# Substitutions in a minibinder against a Vibrio thiol:disulfide interchange protein

The target is a thiol:disulfide interchange protein from Vibrio.

Target sequence: AQDSMIEFKAPNEKYAITVFTDITCGYCVRLHSQIKEYNDLGITVRYLAYPRQGPQGQVADQMAAIWCSNDPKAAMHDAKVNRKTITADKDIAQCQKTIAQHYMLGHELGISGTPAIFLPNGEMVGGYLPAPQLLQRLQATQ

Starting binder: MLELIVKGVDLEDVFEVMEKMIAESGVVVTDAPDLPDGESPGYIVLNVHMEEENGKFTVTIRVDDAENPRRISIFERLKEEFSKVAESVELLRR

Predicted starting complex, target first:
Amino acid sequence: AQDSMIEFKAPNEKYAITVFTDITCGYCVRLHSQIKEYNDLGITVRYLAYPRQGPQGQVADQMAAIWCSNDPKAAMHDAKVNRKTITADKDIAQCQKTIAQHYMLGHELGISGTPAIFLPNGEMVGGYLPAPQLLQRLQATQ
Amino acid sequence: MLELIVKGVDLEDVFEVMEKMIAESGVVVTDAPDLPDGESPGYIVLNVHMEEENGKFTVTIRVDDAENPRRISIFERLKEEFSKVAESVELLRR
Repeated sequence: AQDSMIEFKAPNEKYAITVFTDITCGYCVRLHSQIKEYNDLGITVRYLAYPRQGPQGQVADQMAAIWCSNDPKAAMHDAKVNRKTITADKDIAQCQKTIAQHYMLGHELGISGTPAIFLPNGEMVGGYLPAPQLLQRLQATQ
Repeated sequence: MLELIVKGVDLEDVFEVMEKMIAESGVVVTDAPDLPDGESPGYIVLNVHMEEENGKFTVTIRVDDAENPRRISIFERLKEEFSKVAESVELLRR
């Protein structure tokens, strides 16, 4: 799964979190708008897809286009922040499979909503935390 | 179930109220088709759904276990805070 994540790497990484995200979810957009704040605190953010309406459908296809972009990080930003529809640069069929695999993993892990944050030790925070509160939680798990 | 229905609020005000609650009350926020379950101890998971209508937002905030005093207190505070910035706020208990 790590090879298929979209990563926003902190320049001085201390922690890496995994976030199951839906590009249409308001708090997923909020988390993304603050990505620099996470990175500045040493928190790398890695996205897995979790289109809440299912592994197939309009949102799932929009996310597949992001994953099949030549620049998935820029596409993720455009989709979430600028609300743009992304056109895939590659054959979308492989990325549709990737989105479904991410969804199935999230379902197996018990995710019921987005965003869902997984800490390096495997524990889940089942919702959005701003960067300062997430850092406090990360420090507490050491 | 506790349910707060907030109508006619700006998105920036939603974030300001909710981030204050996160900082002060041990809540986290998700958007789920069903009510949250099985979340880690130490957090109350609020199910928050937002829909835009005519430049304003309708926000629905839900949590189970309506008899829980801490959850009741959180929702009464949410009602108080959102009443300052929204056109209407309704708290429902079942």

All structures and binding outcomes here are predictions from modeled complexes, with nothing measured.

## S40D

S40D weakens predicted binding. The binder's loop residue Ser40 only grazes the target's Met124, and aspartate finds no lasting partner. Nearby, the binder's Tyr43 loses its packing against target Val125 and Leu129, although its Val48 picks up target Tyr27. The cost may come from unsettling the loop around Tyr43. The starting design remains the baseline.

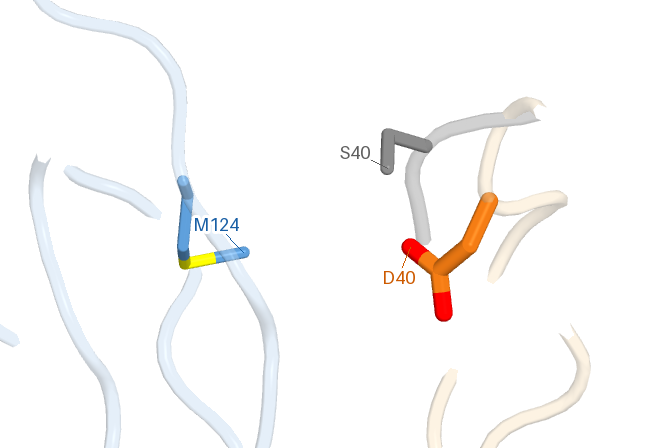
S40D beside the target's Met124, with the old side chain in gray, the new one in orange and target residues in blue. These views use one predicted model apiece and draw its polar contacts as dashes; the text follows the consensus of the predictions, so the two can differ.

## D31W

With D31W, predicted binding is much weaker. Asp31, in a binder loop, forms a salt bridge with the target's Arg52 and a backbone-to-backbone hydrogen bond with its Thr114. Tryptophan keeps the backbone bond and lies against the arginine, but has no charge to pair with it. That packing appears to be a poor exchange for the salt bridge, and Asp31 stays.

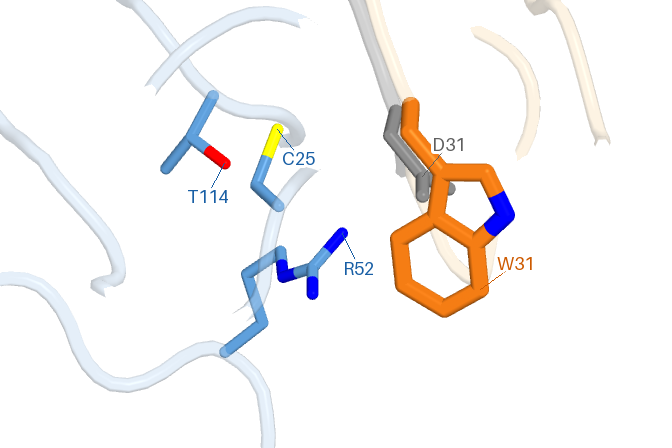
D31W with the target's Cys25, Arg52 and Thr114.

## A32E

A32E is predicted to be harmful. The next residue in the binder's loop, Ala32, rests on the target's Ser112, as does the glutamate replacing it. The binder even adds contacts, from Asp31 and Pro33 to target Arg52 and from Val48 to target Tyr27. These gains do not explain the result; perhaps the carboxylate sheds water without finding a positive partner.

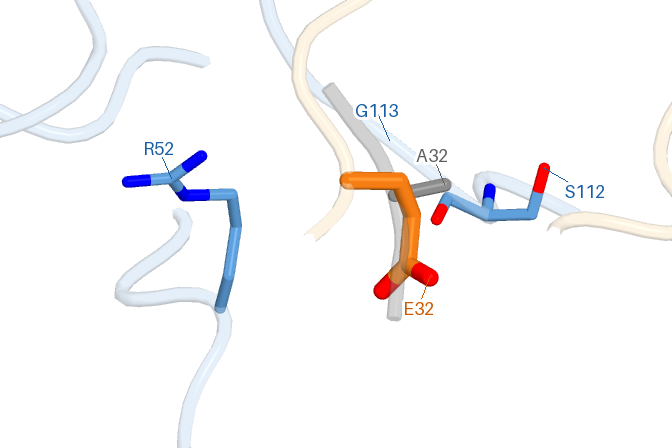
A32E with the target's Arg52, Ser112 and Gly113.

## A32D

The shorter acid, A32D, also gives weaker predicted binding. Where alanine simply packs on the target's Ser112, aspartate hydrogen-bonds to it and touches Gly113 as well. With both acids falling short despite extra contacts, negative charge or added bulk seems unwelcome against this target loop. The baseline keeps Ala32.

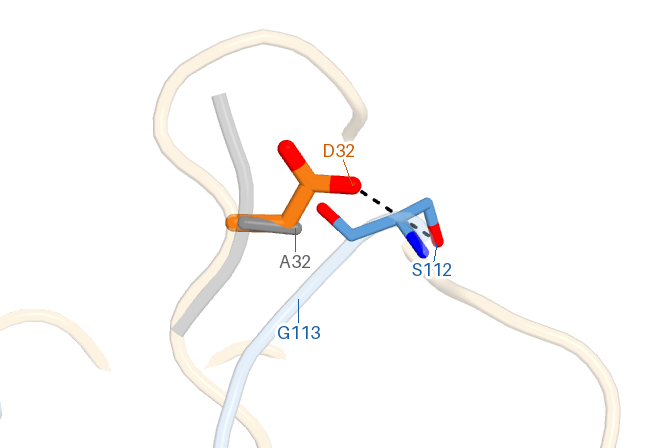
A32D with the target's Ser112 and Gly113.

## Y43W

Y43W is predicted to be harmless, though it offers no gain. The binder's loop residue Tyr43 lies across target Val125, Leu129 and Arg137. Tryptophan holds the last two and gives up Val125, while small shifts bring binder Pro33 onto target Arg52 and binder Val48 onto target Tyr27. Either aromatic ring seems able to cover this patch, and tyrosine stays.

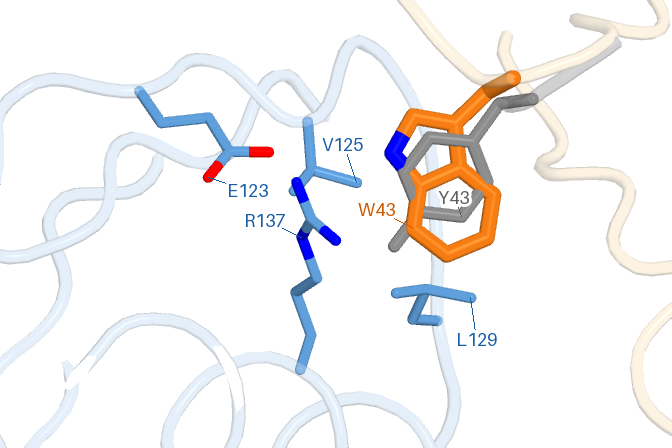
Y43W with the target's Glu123, Val125, Leu129 and Arg137.

## M18W+D31T+Y43E+M50W

Together, M18W+D31T+Y43E+M50W make predicted binding much weaker. The complex cannot be modeled with confidence, so only the old contacts can be described. The binder's Met18, in the first helix, and Met50, in the third strand, both pack on target Tyr27, where tryptophans could be too bulky. Threonine removes the charge that pairs with target Arg52, and glutamate puts a charge where Tyr43 covers a partly hydrophobic patch. Any of these could contribute, and none is kept.

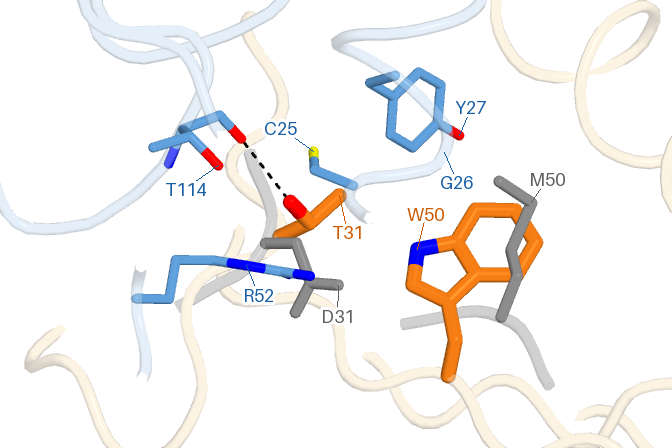
D31T and M50W with the target's Cys25, Gly26, Tyr27, Arg52 and Thr114.

## E19D

Predicted binding is stronger with E19D. Glu19, in the binder's first helix, makes a salt bridge with the target's Arg30, hydrogen-bonds to Tyr128 and packs against Tyr128 and Pro130. Aspartate keeps only the salt bridge, so the gain does not come from making more contacts. The shorter, less flexible side chain may pair with the arginine at lower cost, or keep its charge clear of the neighboring rings. This design becomes the baseline.

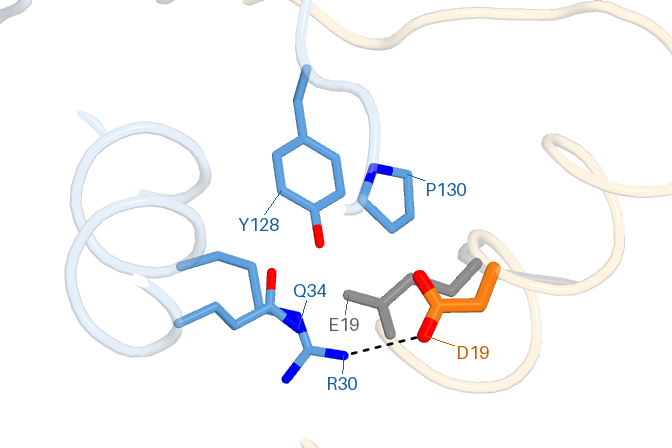
E19D with the target's Arg30, Gln34, Tyr128 and Pro130.

## V27T

V27T leaves predicted binding about the same. Val27, in the binder's second strand, only brushes the target's Leu129, and the similarly shaped threonine does likewise. A hydroxyl probably matters little this far toward the edge of the interface. The baseline is unchanged.

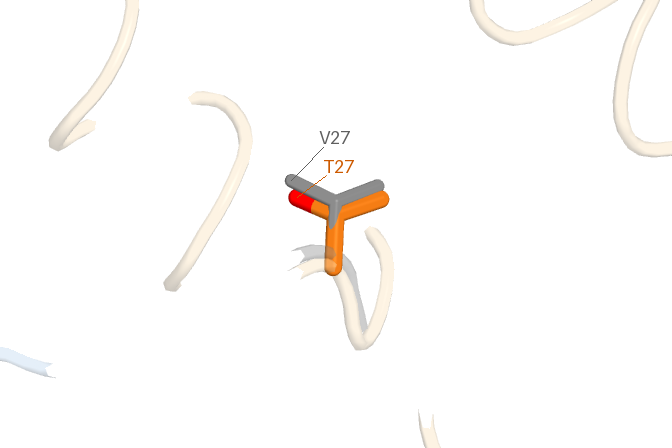
V27T, with no target residue near enough to be drawn.

## V27T+V29I+P41G+R93K

The combination V27T+V29I+P41G+R93K is predicted to be helpful. In the binder's second strand, Thr27 remains peripheral, while Ile29, like valine, packs on the target's Tyr27 and pairs its backbone with Tyr128. Gly41 keeps the backbone hydrogen bond that proline makes from the binder's loop to target Arg137. Neither arginine nor lysine at 93, in the fifth strand, holds onto the target.

The new contact is between binder Val28 and target Tyr128. A larger hydrophobe at 29 or a more flexible loop at 41 might seat the strand better, but no one substitution can be credited. All four enter the baseline, alongside Asp19.

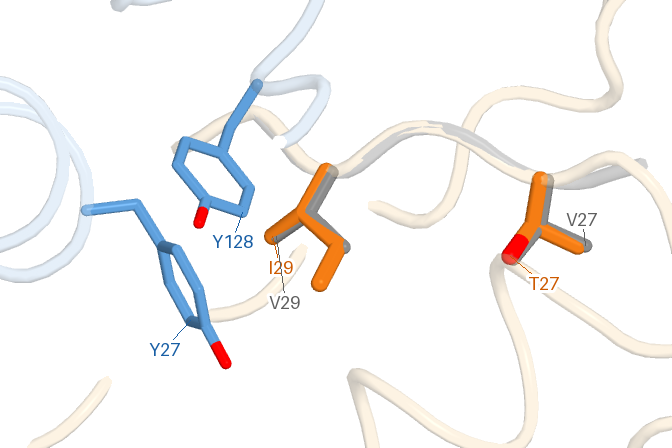
V29I and V27T with the target's Tyr27 and Tyr128.

## I29M+D31S+A32V+M50E

I29M+D31S+A32V+M50E is predicted to be very harmful. Met29 preserves the contacts of isoleucine, and Val32 presses more closely than alanine on target Ser112 and Gly113. Ser31, however, reduces the salt bridge with target Arg52 to a hydrogen bond, and Glu50 abandons methionine's packing on target Tyr27, scarcely reaching Gly26.

The binder also loses the contacts of Thr30 with target Pro115, Tyr43 with target Arg137, and Glu52 with target Arg83. The changes at 31 and 50 are plausible causes, though neither is tested alone, and the set is discarded.

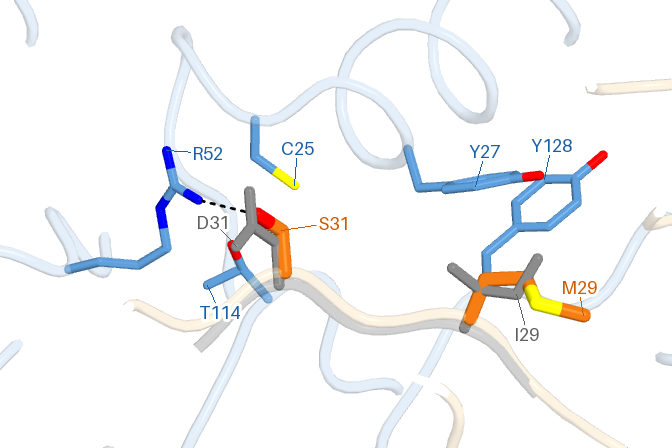
I29M and D31S with the target's Cys25, Tyr27, Arg52, Thr114 and Tyr128.

## I29T+P36L+S40P+E52D

Predicted binding is much weaker for I29T+P36L+S40P+E52D. Thr29 retains the contacts with target Tyr27 and Tyr128 but is more polar, and Leu36, like the loop proline it replaces, hardly meets target Ser112. In the baseline, the binder's Ser40 hydrogen-bonds to the backbone of target Met124 and Gly126; proline has no donor and merely packs on Met124.

Shortening Glu52, in the binder's third strand, breaks its salt bridge with target Arg83, and binder Val28 comes off target Tyr128. The lost polar bonds may account for much of the decline, but the effects cannot be separated. The baseline stands.

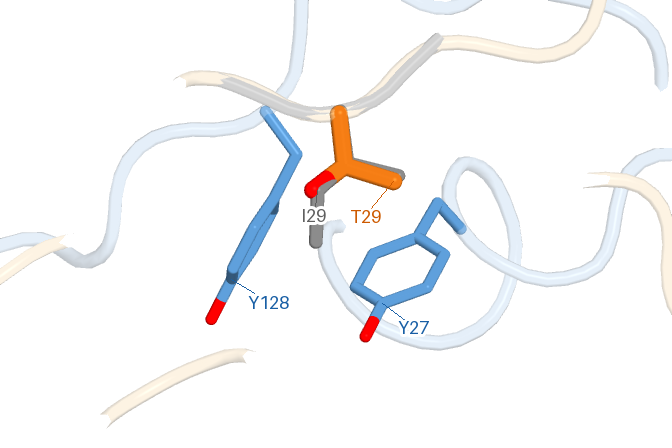
I29T with the target's Tyr27 and Tyr128.

## I29L

On its own, I29L is predicted to be harmless. Leucine keeps isoleucine's packing on the target's Tyr27 and the backbone bond to Tyr128, and now packs on Tyr128 too. Binder Asp31 and Val48 add packing on target Arg52 and Tyr27, respectively, to no net benefit. The site seems to accept either branching pattern, and Ile29 is retained.

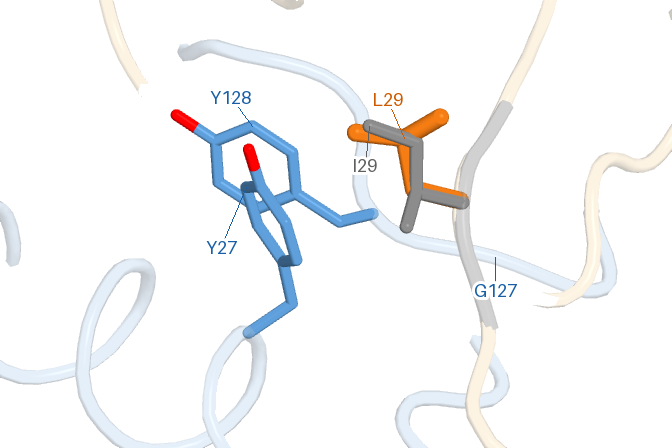
I29L with the target's Tyr27, Gly127 and Tyr128.

## D31Y+P36N+G41A+M50F

D31Y+P36N+G41A+M50F greatly weakens predicted binding. Tyr31 loses both the salt bridge to target Arg52 and the backbone bond to target Thr114. Asn36 drifts from target Ser112, Ala41 loses the backbone bond to target Arg137, and binder Val28 slips off target Tyr128 and Leu129. Phe50 still packs on target Gly26 and Tyr27 as methionine does. Given the result with D31W alone, the aromatic at 31 is the leading suspect. Nothing is carried forward.

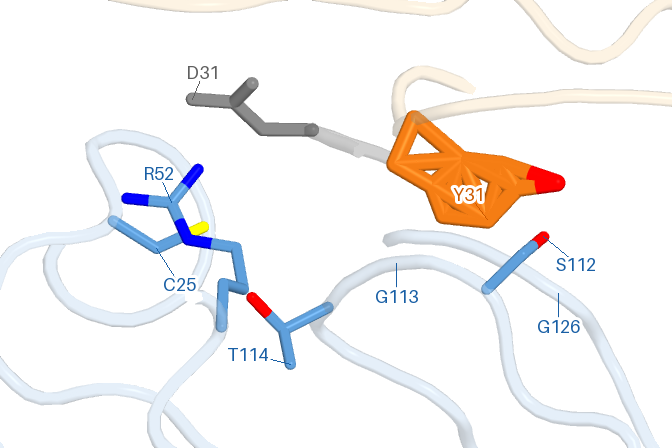
D31Y with the target's Cys25, Arg52, Ser112, Gly113, Thr114 and Gly126.

## P36T

With P36T, predicted binding is essentially unchanged. The binder's Pro36 only skims the target's Ser112, whereas threonine packs against it and forms a hydrogen bond. Such a bond may do little more than replace one to water, and any gain could be offset by losing proline's rigidity. Pro36 stays.

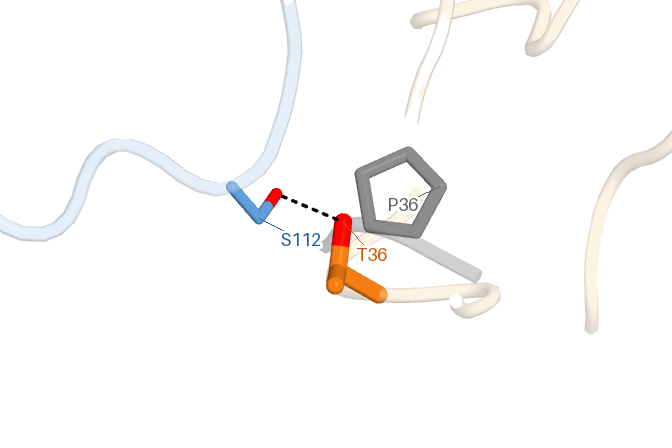
P36T beside the target's Ser112.

## F15Y

F15Y makes no appreciable difference to predicted binding. Phe15, in the binder's first helix, packs against the target's Tyr27 and Arg30, and tyrosine does the same. The ring appears to do the work, with the hydroxyl finding no partner on the target. The baseline keeps phenylalanine.

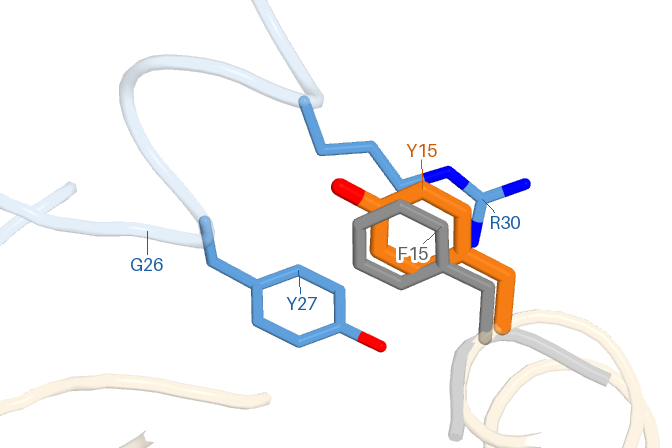
F15Y with the target's Gly26, Tyr27 and Arg30.

## T27V

The reversion T27V is predicted to be harmless. Threonine and valine at this position in the binder's strand both make only glancing contact with target Leu129. This suggests that the earlier gain from V27T+V29I+P41G+R93K lies among the other three substitutions. Thr27 remains in the baseline.

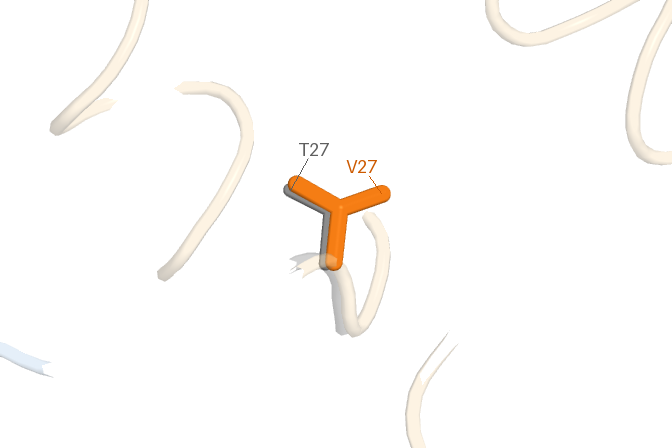
T27V, with no target residue lying within drawing range.

## D19E+I29A+A32G+G41A

For D19E+I29A+A32G+G41A, predicted binding is weaker. Glu19 keeps the salt bridge to target Arg30 and regains Tyr128 and Pro130. Ala29 still meets target Tyr27 and Tyr128 with a much smaller side chain, and Gly32, like alanine, only lightly touches the target. Ala41 keeps the backbone bond to target Arg137 and adds packing on Glu123 and Val125.

Elsewhere, the binder gains contacts, including a salt bridge from Glu12 to target Arg30, but its Ile22 leaves target Tyr128 and its Tyr43 leaves target Val125 and Arg137. Undoing E19D probably contributes, as may the smaller side chain at 29. The baseline is kept.

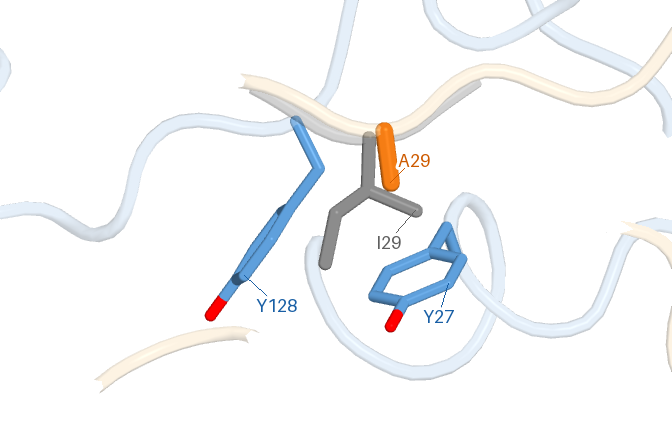
I29A with the target's Tyr27 and Tyr128.

## The resulting binder

The best design overall carries E19D+V27T+V29I+P41G+R93K. Its predicted binding is much stronger than that of the starting design, and its interface is modeled with confidence.

Final binder: MLELIVKGVDLEDVFEVMDKMIAESGTVITDAPDLPDGESGGYIVLNVHMEEENGKFTVTIRVDDAENPRRISIFERLKEEFSKVAESVELLKR

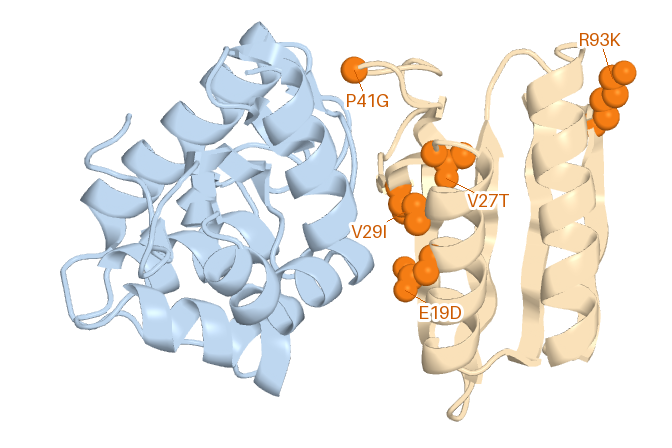
The whole final complex, with the target in pale blue, the binder in pale orange and the side chains that differ from the start as orange spheres.

## What this target wants from a binder

The predictions favor a binder strand laid along the target's loops, with backbone bonds from position 29 to target Tyr128 and from 31 to target Thr114. Hydrophobic side chains surround this pairing: binder Phe15, Met18, Ile29 and Met50 gather on target Tyr27, while binder Ile22 and Val28 cover the stretch from Gly127 to Pro130. Phenylalanine or tyrosine serves at 15, isoleucine or leucine at 29, and tyrosine or tryptophan at 43, over target Leu129 and Arg137.

The favored acids each face a target arginine. Asp31 pairs with Arg52, and every design replacing it has much weaker predicted binding. Aspartate is preferred to glutamate at 19, opposite Arg30, whereas reaching Arg83 from binder position 52 seems to take glutamate's length. Binder Thr30 and Ser40 add hydrogen bonds to the target's backbone, and Gly41 bonds through its own backbone to target Arg137.

The predictions argue against an aromatic at 31, acids at 32 and aspartate at 40, and, less directly, against acids at the packing positions 43 and 50. Positions 27 and 36 tolerate modest changes without benefit. Extra contacts alone are a poor guide here, since several designs add them while predicted binding holds level or weakens.